Redesigning a minibinder against a PD(D/E)XK endonuclease domain, one trial at a time

The target is a PD(D/E)XK endonuclease domain-containing protein, and the chain used here may be only one domain of it. This fold is best known from enzymes that cut DNA.

Target sequence: MRLIGIPASAVQRAKAKADEMGLLNDSITSGHGNVAGFVGEEVARFVMGGAEKNTFDYDLILDDGSRVDVKTKRTKAKPQPHYDCSVAAYNTRQNCDVYAFVRVHNDLKIAWFLGVYPKDAYYRDARFLRRGEVDQANNFTVKADCYNLSIDKLYTFSA

The site combines several surfaces. One is a short strand, R2 to G5, running into a loop at I6 and P7, with I110 on another strand. Beside it are helix residues S9, A10 and R13, and a second helix from E42 to M48, where F46 offers a broad aromatic surface. That helix leads into a small, glycine-rich loop, G49 to A51. Charge is scattered around the greasy parts: R2, R13, R45 and K109 are positive, E42 and D63 negative.

The binder is an 87-residue minibinder.

Starting design: MIKDFLLREVTVKLDDDIKVEIEFYYRVTSNYTTPYAVARIYYDGDDDAEEIILWDDDDDKDLEDLAREALSFIFDTDEDYDISLER

Folding the sequences together gives this model.
């Protein structure tokens, strides 16, 4: 994984996108945009060299035409290699080629680019967890069907 | 494809026990060119370094601005450091 400093300009763009999405949600629901998700897209765009597309199915397109969906989670601490990535099962419907995984610190100043995984391989190799399963080791109940894969199994992205 | 071009290297000694080495790059893709810095922080003469990468798409930023921002990220401060661009 790589530690990435988040420039103020990327945070400003992410906030603008979140505000725009929040306005649409206010016309339908009283939601707020996900600033961290847009920050994660900025980080992945830099690391992977892709162009921003921000479609429903994917966020970036790479020079080779690969369609990348960026999965971002907020954190208060550096992620450890044995921690899991998690992808909700409804994402199997996405029309993308690759997942990229990013952790964004709560202060929006730093992020970790964890790595990448081919979409179809992710669903073959990940552990399926059913909604309602109890993870006794972490004392929590799974909130939605998901596919979990250890961070240390991710591929590094080499330019 | 992506190509990275090393432009400069800078060494900054902040305290008796902290050294920072900063490498400045241009990243060239088919879509854009992006300047970025790689800062490596060494504590107490340790050979192992913590690394942080900082980029900015702002065309007005120069290498000195990137160095100051990298140091600000590392130490969580707005303190001005004397940055020597010797090599």
């Amino acid at each position: 994984m790589r530690l990435i400093g988040i420039p103020a300009s990327a945070v400003q763009r992410a906030k603008a996108k979140a505000d725009e999405m929040g306005l649409l949600n206010d016309s339908i629901t009283s939601g707020h945009g996900n600033v961290a998700g847009f920050v994660g897209e900025e980080v992945a765009r830099f690391v992977m060299g892709g162009a921003e597309k921000n479609t429903f199915d994917y966020d970036l397109i790479l020079d080779d035409g690969s369609r990348v969906d960026v999965k971002t989670k907020r954190t208060k601490a550096k992620p450890q290699p044995h921690y899991d990535c998690s992808v909700a099962a409804y994402n199997t419907r996405q029309n993308c080629d690759v997942y990229a995984f990013v952790r964004v610190h709560n202060d929006l100043k730093i992020a970790w680019f964890l790595g990448v995984y081919p979409k179809d391989a992710y669903y073959r190799d990940a552990r399926f967890l059913r909604r309602g399963e109890v993870d006794q080791a972490n004392n929590f109940t799974v909130k939605a069907d998901c596919y979990n894969l250890s961070i240390d199994k991710l591929y590094t992205f080499s330019a | 494809m992506i190509k990275d071009f090393l432009l400069r290297e800078v060494t900054v000694k902040l305290d008796d026990d902290i050294k920072v080495e900063i490498e400045f790059y241009y990243r060239v893709t088919s879509n854009y060119t992006t300047p970025y810095a790689v800062a490596r922080i060494y504590y107490d003469g340790d050979d192992d370094a913590e690394e942080i990468i900082l980029w900015d798409d702002d065309d007005d930023k120069d290498l000195e601005d990137l160095a100051r921002e990298a140091l600000s990220f590392i130490f969580d401060t707005d303190e001005d450091y004397d940055i020597s661009l010797e090599r």

In the starting model, the binder's strand 4 (I52 to W55) lay along target residues L3 to G5, and W55 also reached P7, E42, V43 and F46. R27, T34 and Y36 covered the F46 region, the loop from T29 to Y32 sat over G49 and its neighbors, and F73 on helix 1 touched K109 and I110. Both the structures and the outcomes below were computed, not measured, so each effect on binding is a prediction. Each trial was built on the running best and compared with it.

1. Trial 1 was N31->Y, in the binder loop facing the target's glycine-rich turn. Predicted affinity was essentially unchanged, so the starting design stayed the running best. N31 had made only slight contact with G49, G50, A51 and D63, while Y31 rested against G50 and A51. The added aromatic contact was real in the model but brought no predicted gain, and the contacts don't say why.

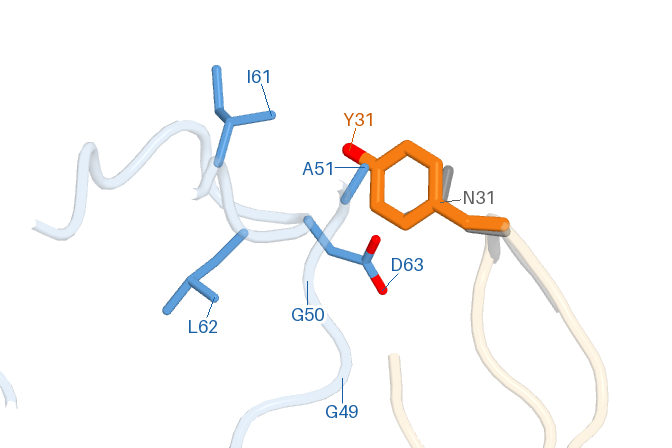
Close-up of N31->Y, with the old side chain in gray, the new one in orange and target residues G49, G50, A51, I61, L62 and D63 in blue. In every panel, a dashed line is a polar contact in that particular model; some don't hold up in repeat predictions, and the text doesn't count them.

2. Trial 2 was E51->K/L54->S, both on strand 4. The pair was predicted to diminish binding greatly, and it was dropped. In the running best, E51 only grazed the target's L3, while L54 packed against G5. With both substitutions in place, the model no longer settled on a reliable placement, so there are no new contacts to read. Serine is smaller and more polar than leucine, which may have weakened the greasy contact at G5, but the lysine came along with it and the blame can't be divided.

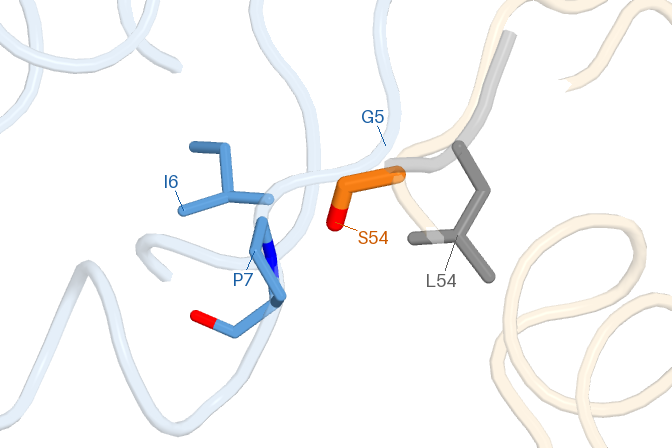
Close-up of L54->S, laid onto the earlier design's pose, with target residues G5, I6 and P7.

3. Trial 3 was D76->Q, in a binder loop. Binding was predicted to stay about the same, and the running best was kept. Neither D76 nor Q76 held any steady contact with the target. The substitution removed a negative charge, and at this position that seems to have mattered little.

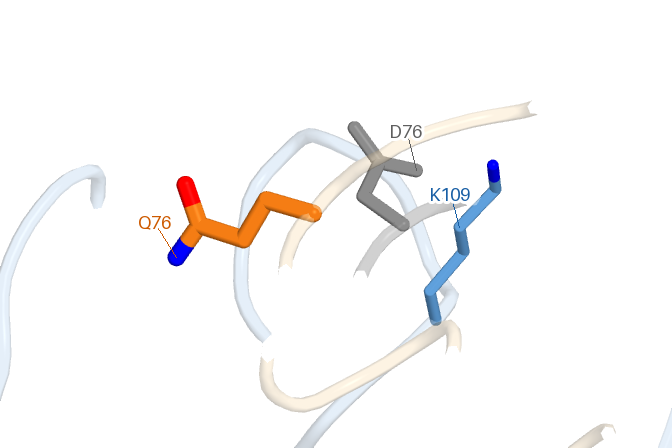
Close-up of D76->Q, with target residue K109.

4. Trial 4 was R27->I/I53->Q, on strands 2 and 4. Predicted affinity was much lower, and the pair was not carried forward. R27 had used its side chain to hydrogen-bond to the backbone of the target's F46 and V47, despite sitting near the like-charged R2. I53 had paired backbone to backbone with L3 and G5 while its side chain packed on I4 and F46. The variant gave no dependable pose. Isoleucine can't form the arginine's side-chain hydrogen bonds, and glutamine puts a polar group where a greasy one had been, so either change could have hurt; this trial doesn't separate them.

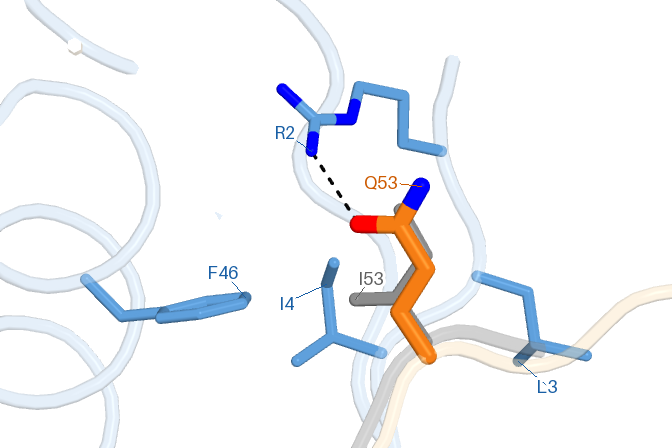
Close-up of I53->Q, with target residues R2, L3, I4 and F46.

5. Trial 5 was R27->Y alone. It was predicted to diminish binding, and R27 stayed in the running best. Here the arginine was tested without a partner, so the loss belongs to this position. The model again failed to place the binder with confidence. A likely reason is that tyrosine, though large and able to hydrogen-bond, did not replace what R27 did at the backbone of F46 and V47.

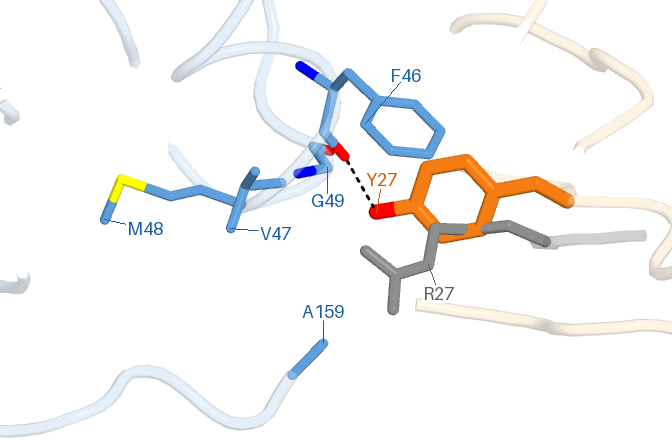
Close-up of R27->Y, with target residues F46, V47, M48, G49 and A159.

6. Trial 6 was T29->Q/N31->H, both in the loop over the target's G49 to A51 turn. The outcome was a decrease in predicted affinity, and the running best did not change. T29 had packed on G49, and N31 had made only light contact with G49, G50, A51 and D63. No trustworthy pose came back for the variant. Glutamine is bulkier than threonine and may have suited the spot at G49 less well, but histidine arrived at the same time, so that remains a guess.

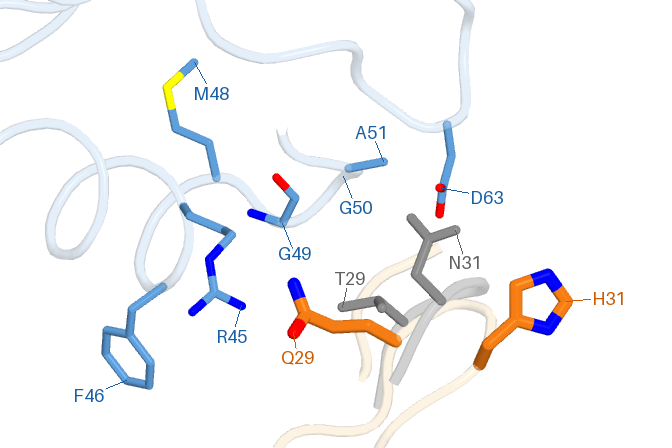
Close-up of T29->Q/N31->H, with target residues R45, F46, M48, G49, G50, A51 and D63.

7. Trial 7 was Y32->F, in the same binder loop. This substitution was predicted to boost binding, and it became the running best. Y32 had hydrogen-bonded through its side chain to the backbone of R45, G49 and G50 and packed on G49. F32 has no hydroxyl and lost those bonds, but it packed on R45, F46 and G49. R27 also gained packing on F46, while I53 lost its contact with I4. The result suggests that greasy, aromatic contact was worth more here than the tyrosine's polar bonds.

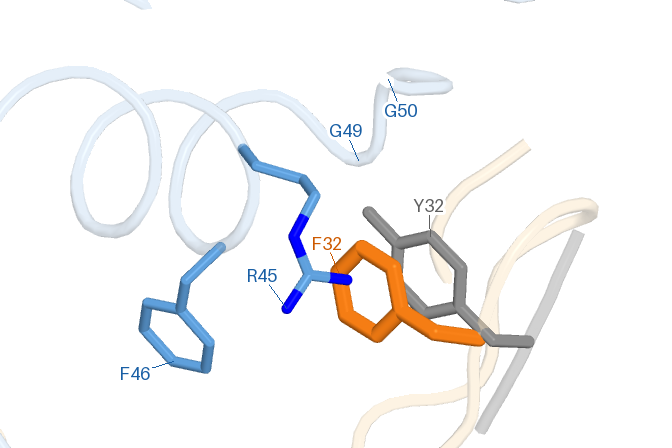
Close-up of Y32->F, with target residues R45, F46, G49 and G50.

8. Trial 8 was I52->F, on strand 4. Predicted affinity increased, and F52 was carried forward. Both side chains packed on the target's L3 and G5, so the partners stayed the same while the residue covering them grew. Nearby, W55 picked up a contact with A10. The larger aromatic surface probably helped against this greasy strand.

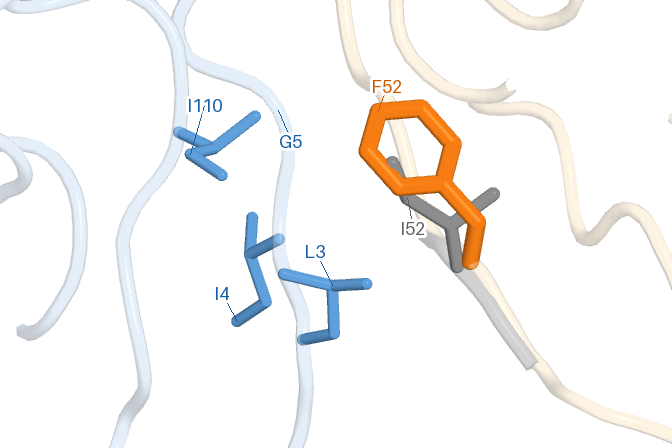
Close-up of I52->F, with target residues L3, I4, G5 and I110.

9. Trial 9 was L54->F/A70->H, on strand 4 and helix 1. The pair came out level with the running best, which was kept. Position 54 packed on G5 before and after. A70 had made no steady contact, while H70 touched G5. F52 also gained I4 and F73 gained I110, but W55 lost A10. More contacts did not mean stronger predicted binding, and the pair alone can't show whether one substitution was offsetting the other.

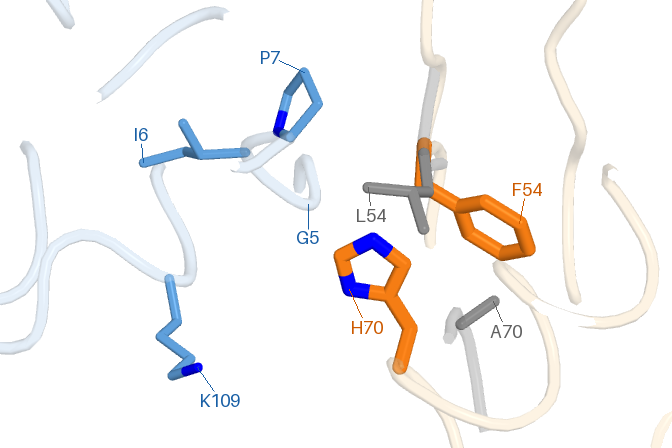
Close-up of L54->F/A70->H, with target residues G5, I6, P7 and K109.

10. Trial 10 was I53->V/D57->G. Predicted affinity was lower, and neither substitution was kept. V53 preserved the backbone pairing with L3 and G5 and the packing on F46. D57, by contrast, had formed a salt bridge with R13 and a hydrogen bond to S9, and G57 only brushed both residues. W55 also lost A10, and D56 lost P7. The missing negative charge opposite R13 is the likelier cause, but valine was never tried alone.

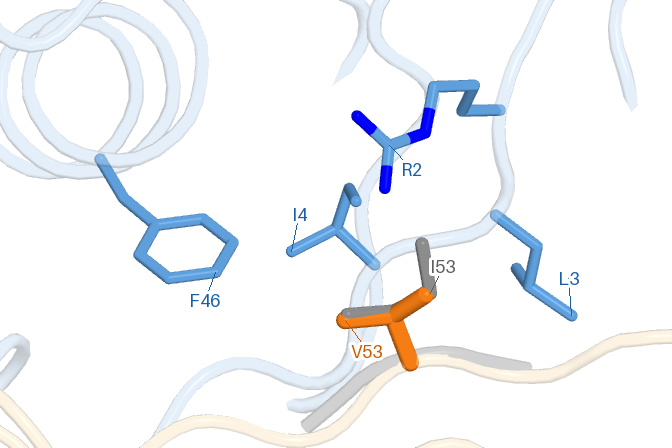
Close-up of I53->V, with target residues R2, L3, I4 and F46.

11. Trial 11 was Y36->F/F73->I, on strand 3 and helix 1. Together they were predicted to boost binding, and both entered the running best. F36 still packed on F46, and I73 still packed on K109. Elsewhere, N31 gained a hydrogen bond to D63 and L54 a contact with I6, while I53 lost its backbone bond with L3 and D57 its bond to S9. The direct contacts barely changed in kind, so they don't explain the gain or show which substitution brought it.

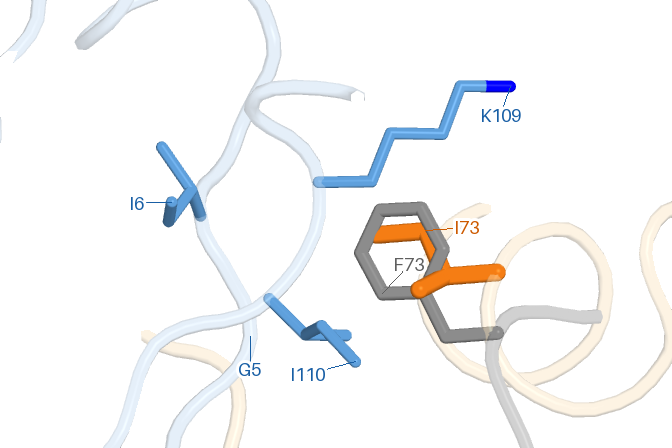
Close-up of F73->I, with target residues G5, I6, K109 and I110.

12. Trial 12 was V20->A/I74->Y, on strand 2 and helix 1. Binding was predicted to be far weaker, and the pair was rejected. Neither original residue held a steady contact with the target, yet the model lost its confident placement. One possibility is that these greasy residues support the binder's own fold, which a smaller alanine or a bulkier, more polar tyrosine could disturb. The contacts can't confirm that.

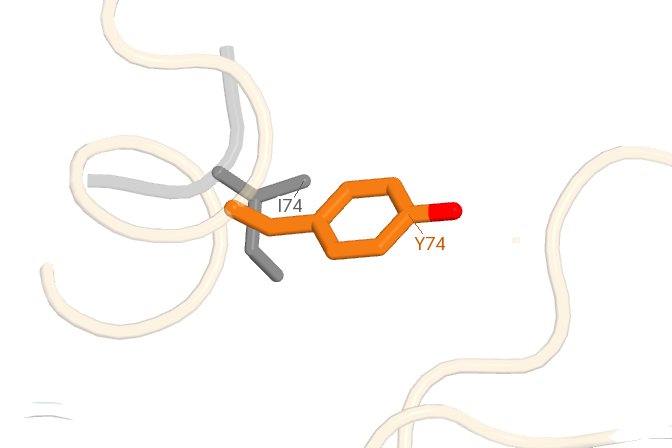
Close-up of I74->Y, laid onto the earlier design's pose, with no target residue close enough to be drawn.

13. Trial 13 was A70->H, this time alone. It was predicted to diminish binding by a large margin, so A70 stayed. H70 did find a target contact, with I110, but the whole pose shifted. F52 and I53 gained I4, and I53 regained its backbone bond with L3, while L54 lost both I6 and P7. The larger, more polar histidine may have fitted poorly at this helix position, and its new contact did not make up for the shift.

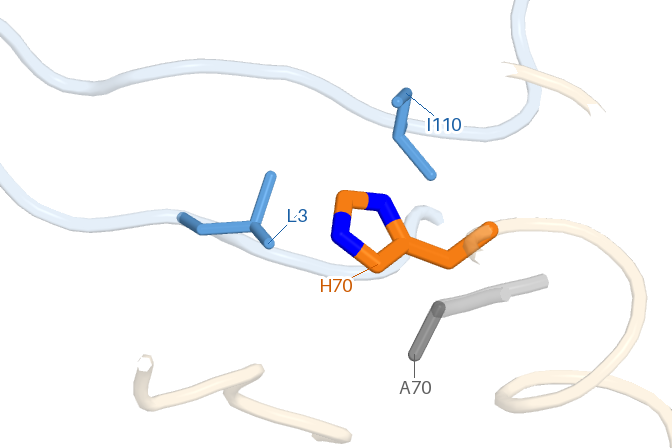
Close-up of A70->H, with the old binder laid onto the new pose and target residues L3 and I110.

14. Trial 14 was L54->F/D59->P, on strand 4 and in the loop after it. Predicted affinity was higher, and the pair became the running best. Position 54 packed on G5, I6 and P7 both before and after, now with an aromatic ring. Position 59 had no steady target contact either way. F52 gained I4, I53 regained its bond with L3, and D57 regained its bond to S9, while N31 lost D63 and D56 lost P7. The phenylalanine is a plausible contributor because it sits at the interface, but the proline's share is unknown.

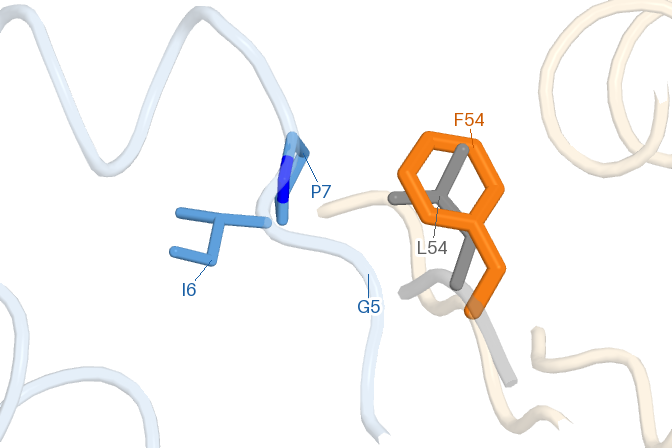
Close-up of L54->F, with target residues G5, I6 and P7.

15. Trial 15 was D44->E/L85->F, both in binder loops. Predicted affinity did not move appreciably, and the running best stood. None of the four side chains involved held a steady contact with the target. D44->E also kept the negative charge, so little change there is unsurprising.

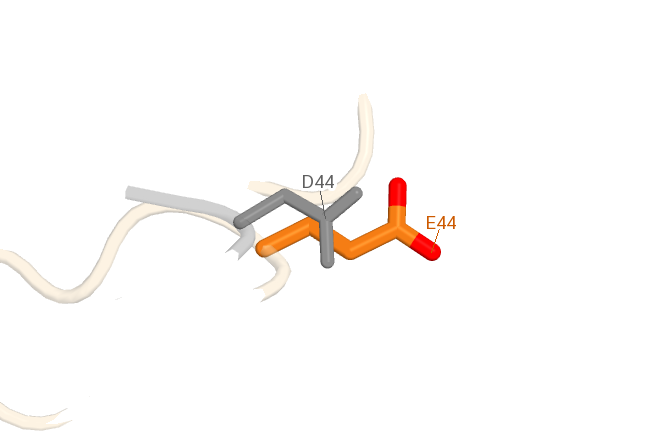
Close-up of D44->E, with no target residue close enough to be drawn.

16. Trial 16 was D46->E, in the same loop as D44. The prediction was again neutral, and the substitution was not adopted. Neither the aspartate nor the glutamate made steady contact with the target, and the charge was the same.

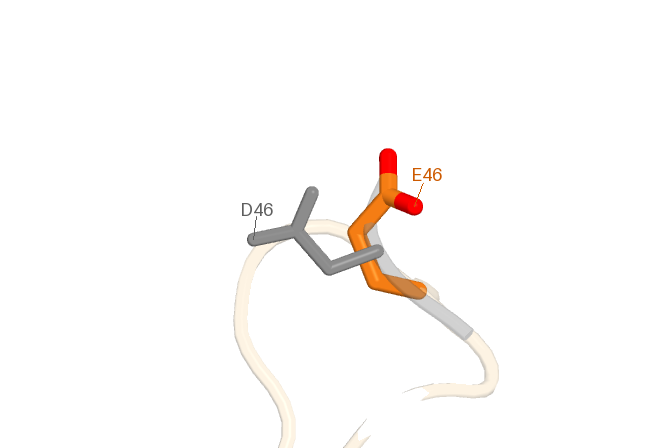
Close-up of D46->E, with no target residue close enough to be drawn.

The overall best was therefore the design from trial 14, carrying Y32->F, I52->F, Y36->F, F73->I, L54->F and D59->P. Its predicted affinity is far higher than the starting design's, and its modelled interface is confident.

Final design: MIKDFLLREVTVKLDDDIKVEIEFYYRVTSNFTTPFAVARIYYDGDDDAEEFIFWDDDPDKDLEDLAREALSIIFDTDEDYDISLER

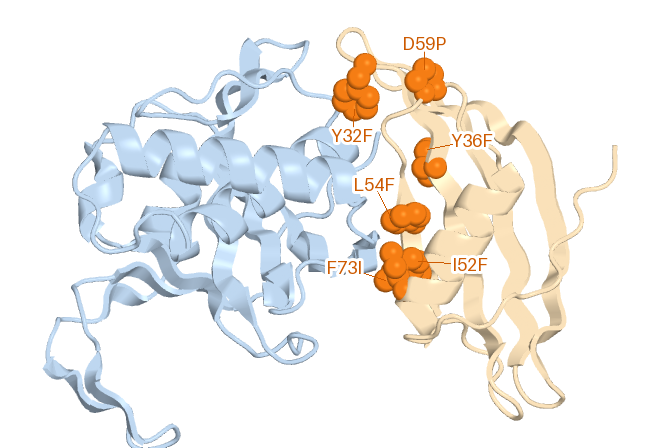
The whole final complex, with the target in pale blue, the binder in pale orange and the side chains that differ from the start shown as orange spheres.

What does this target want from a binder? The predictions favor a greasy, largely aromatic strand against L3 to P7. F52 has the clearest support, since it was tested alone; F54 fits the same pattern, but its gain came with D59->P. Between them, I53 pairs with the backbone of L3 and G5 and packs on F46. A greasy side chain looks sensible there, although both substitutions at that position were tested with partners. W55, never varied, covers I4, P7, E42, V43 and F46.

Around F46 and G49, the predictions favor phenylalanine at 32, and F36 is compatible with the same surface. R27 is worth keeping for its hydrogen bonds to the backbone of F46 and V47: tyrosine alone weakened predicted binding, and isoleucine failed in a pair. A negative residue at 57 suits R13 and S9, though the evidence against glycine is shared with I53->V. At 73, isoleucine is acceptable beside K109, with its separate effect unknown.

The main things to avoid are histidine at 70, which was strongly unfavorable alone, and the loss of R27. Polar replacements at 53 and 54 also look risky, though each was tested only in a pair. Positions without target contact deserve care too: D76 and D46 tolerated substitution, but V20->A/I74->Y was predicted to be very damaging. Finally, a new contact is no guarantee of a gain, as N31->Y and A70->H both showed.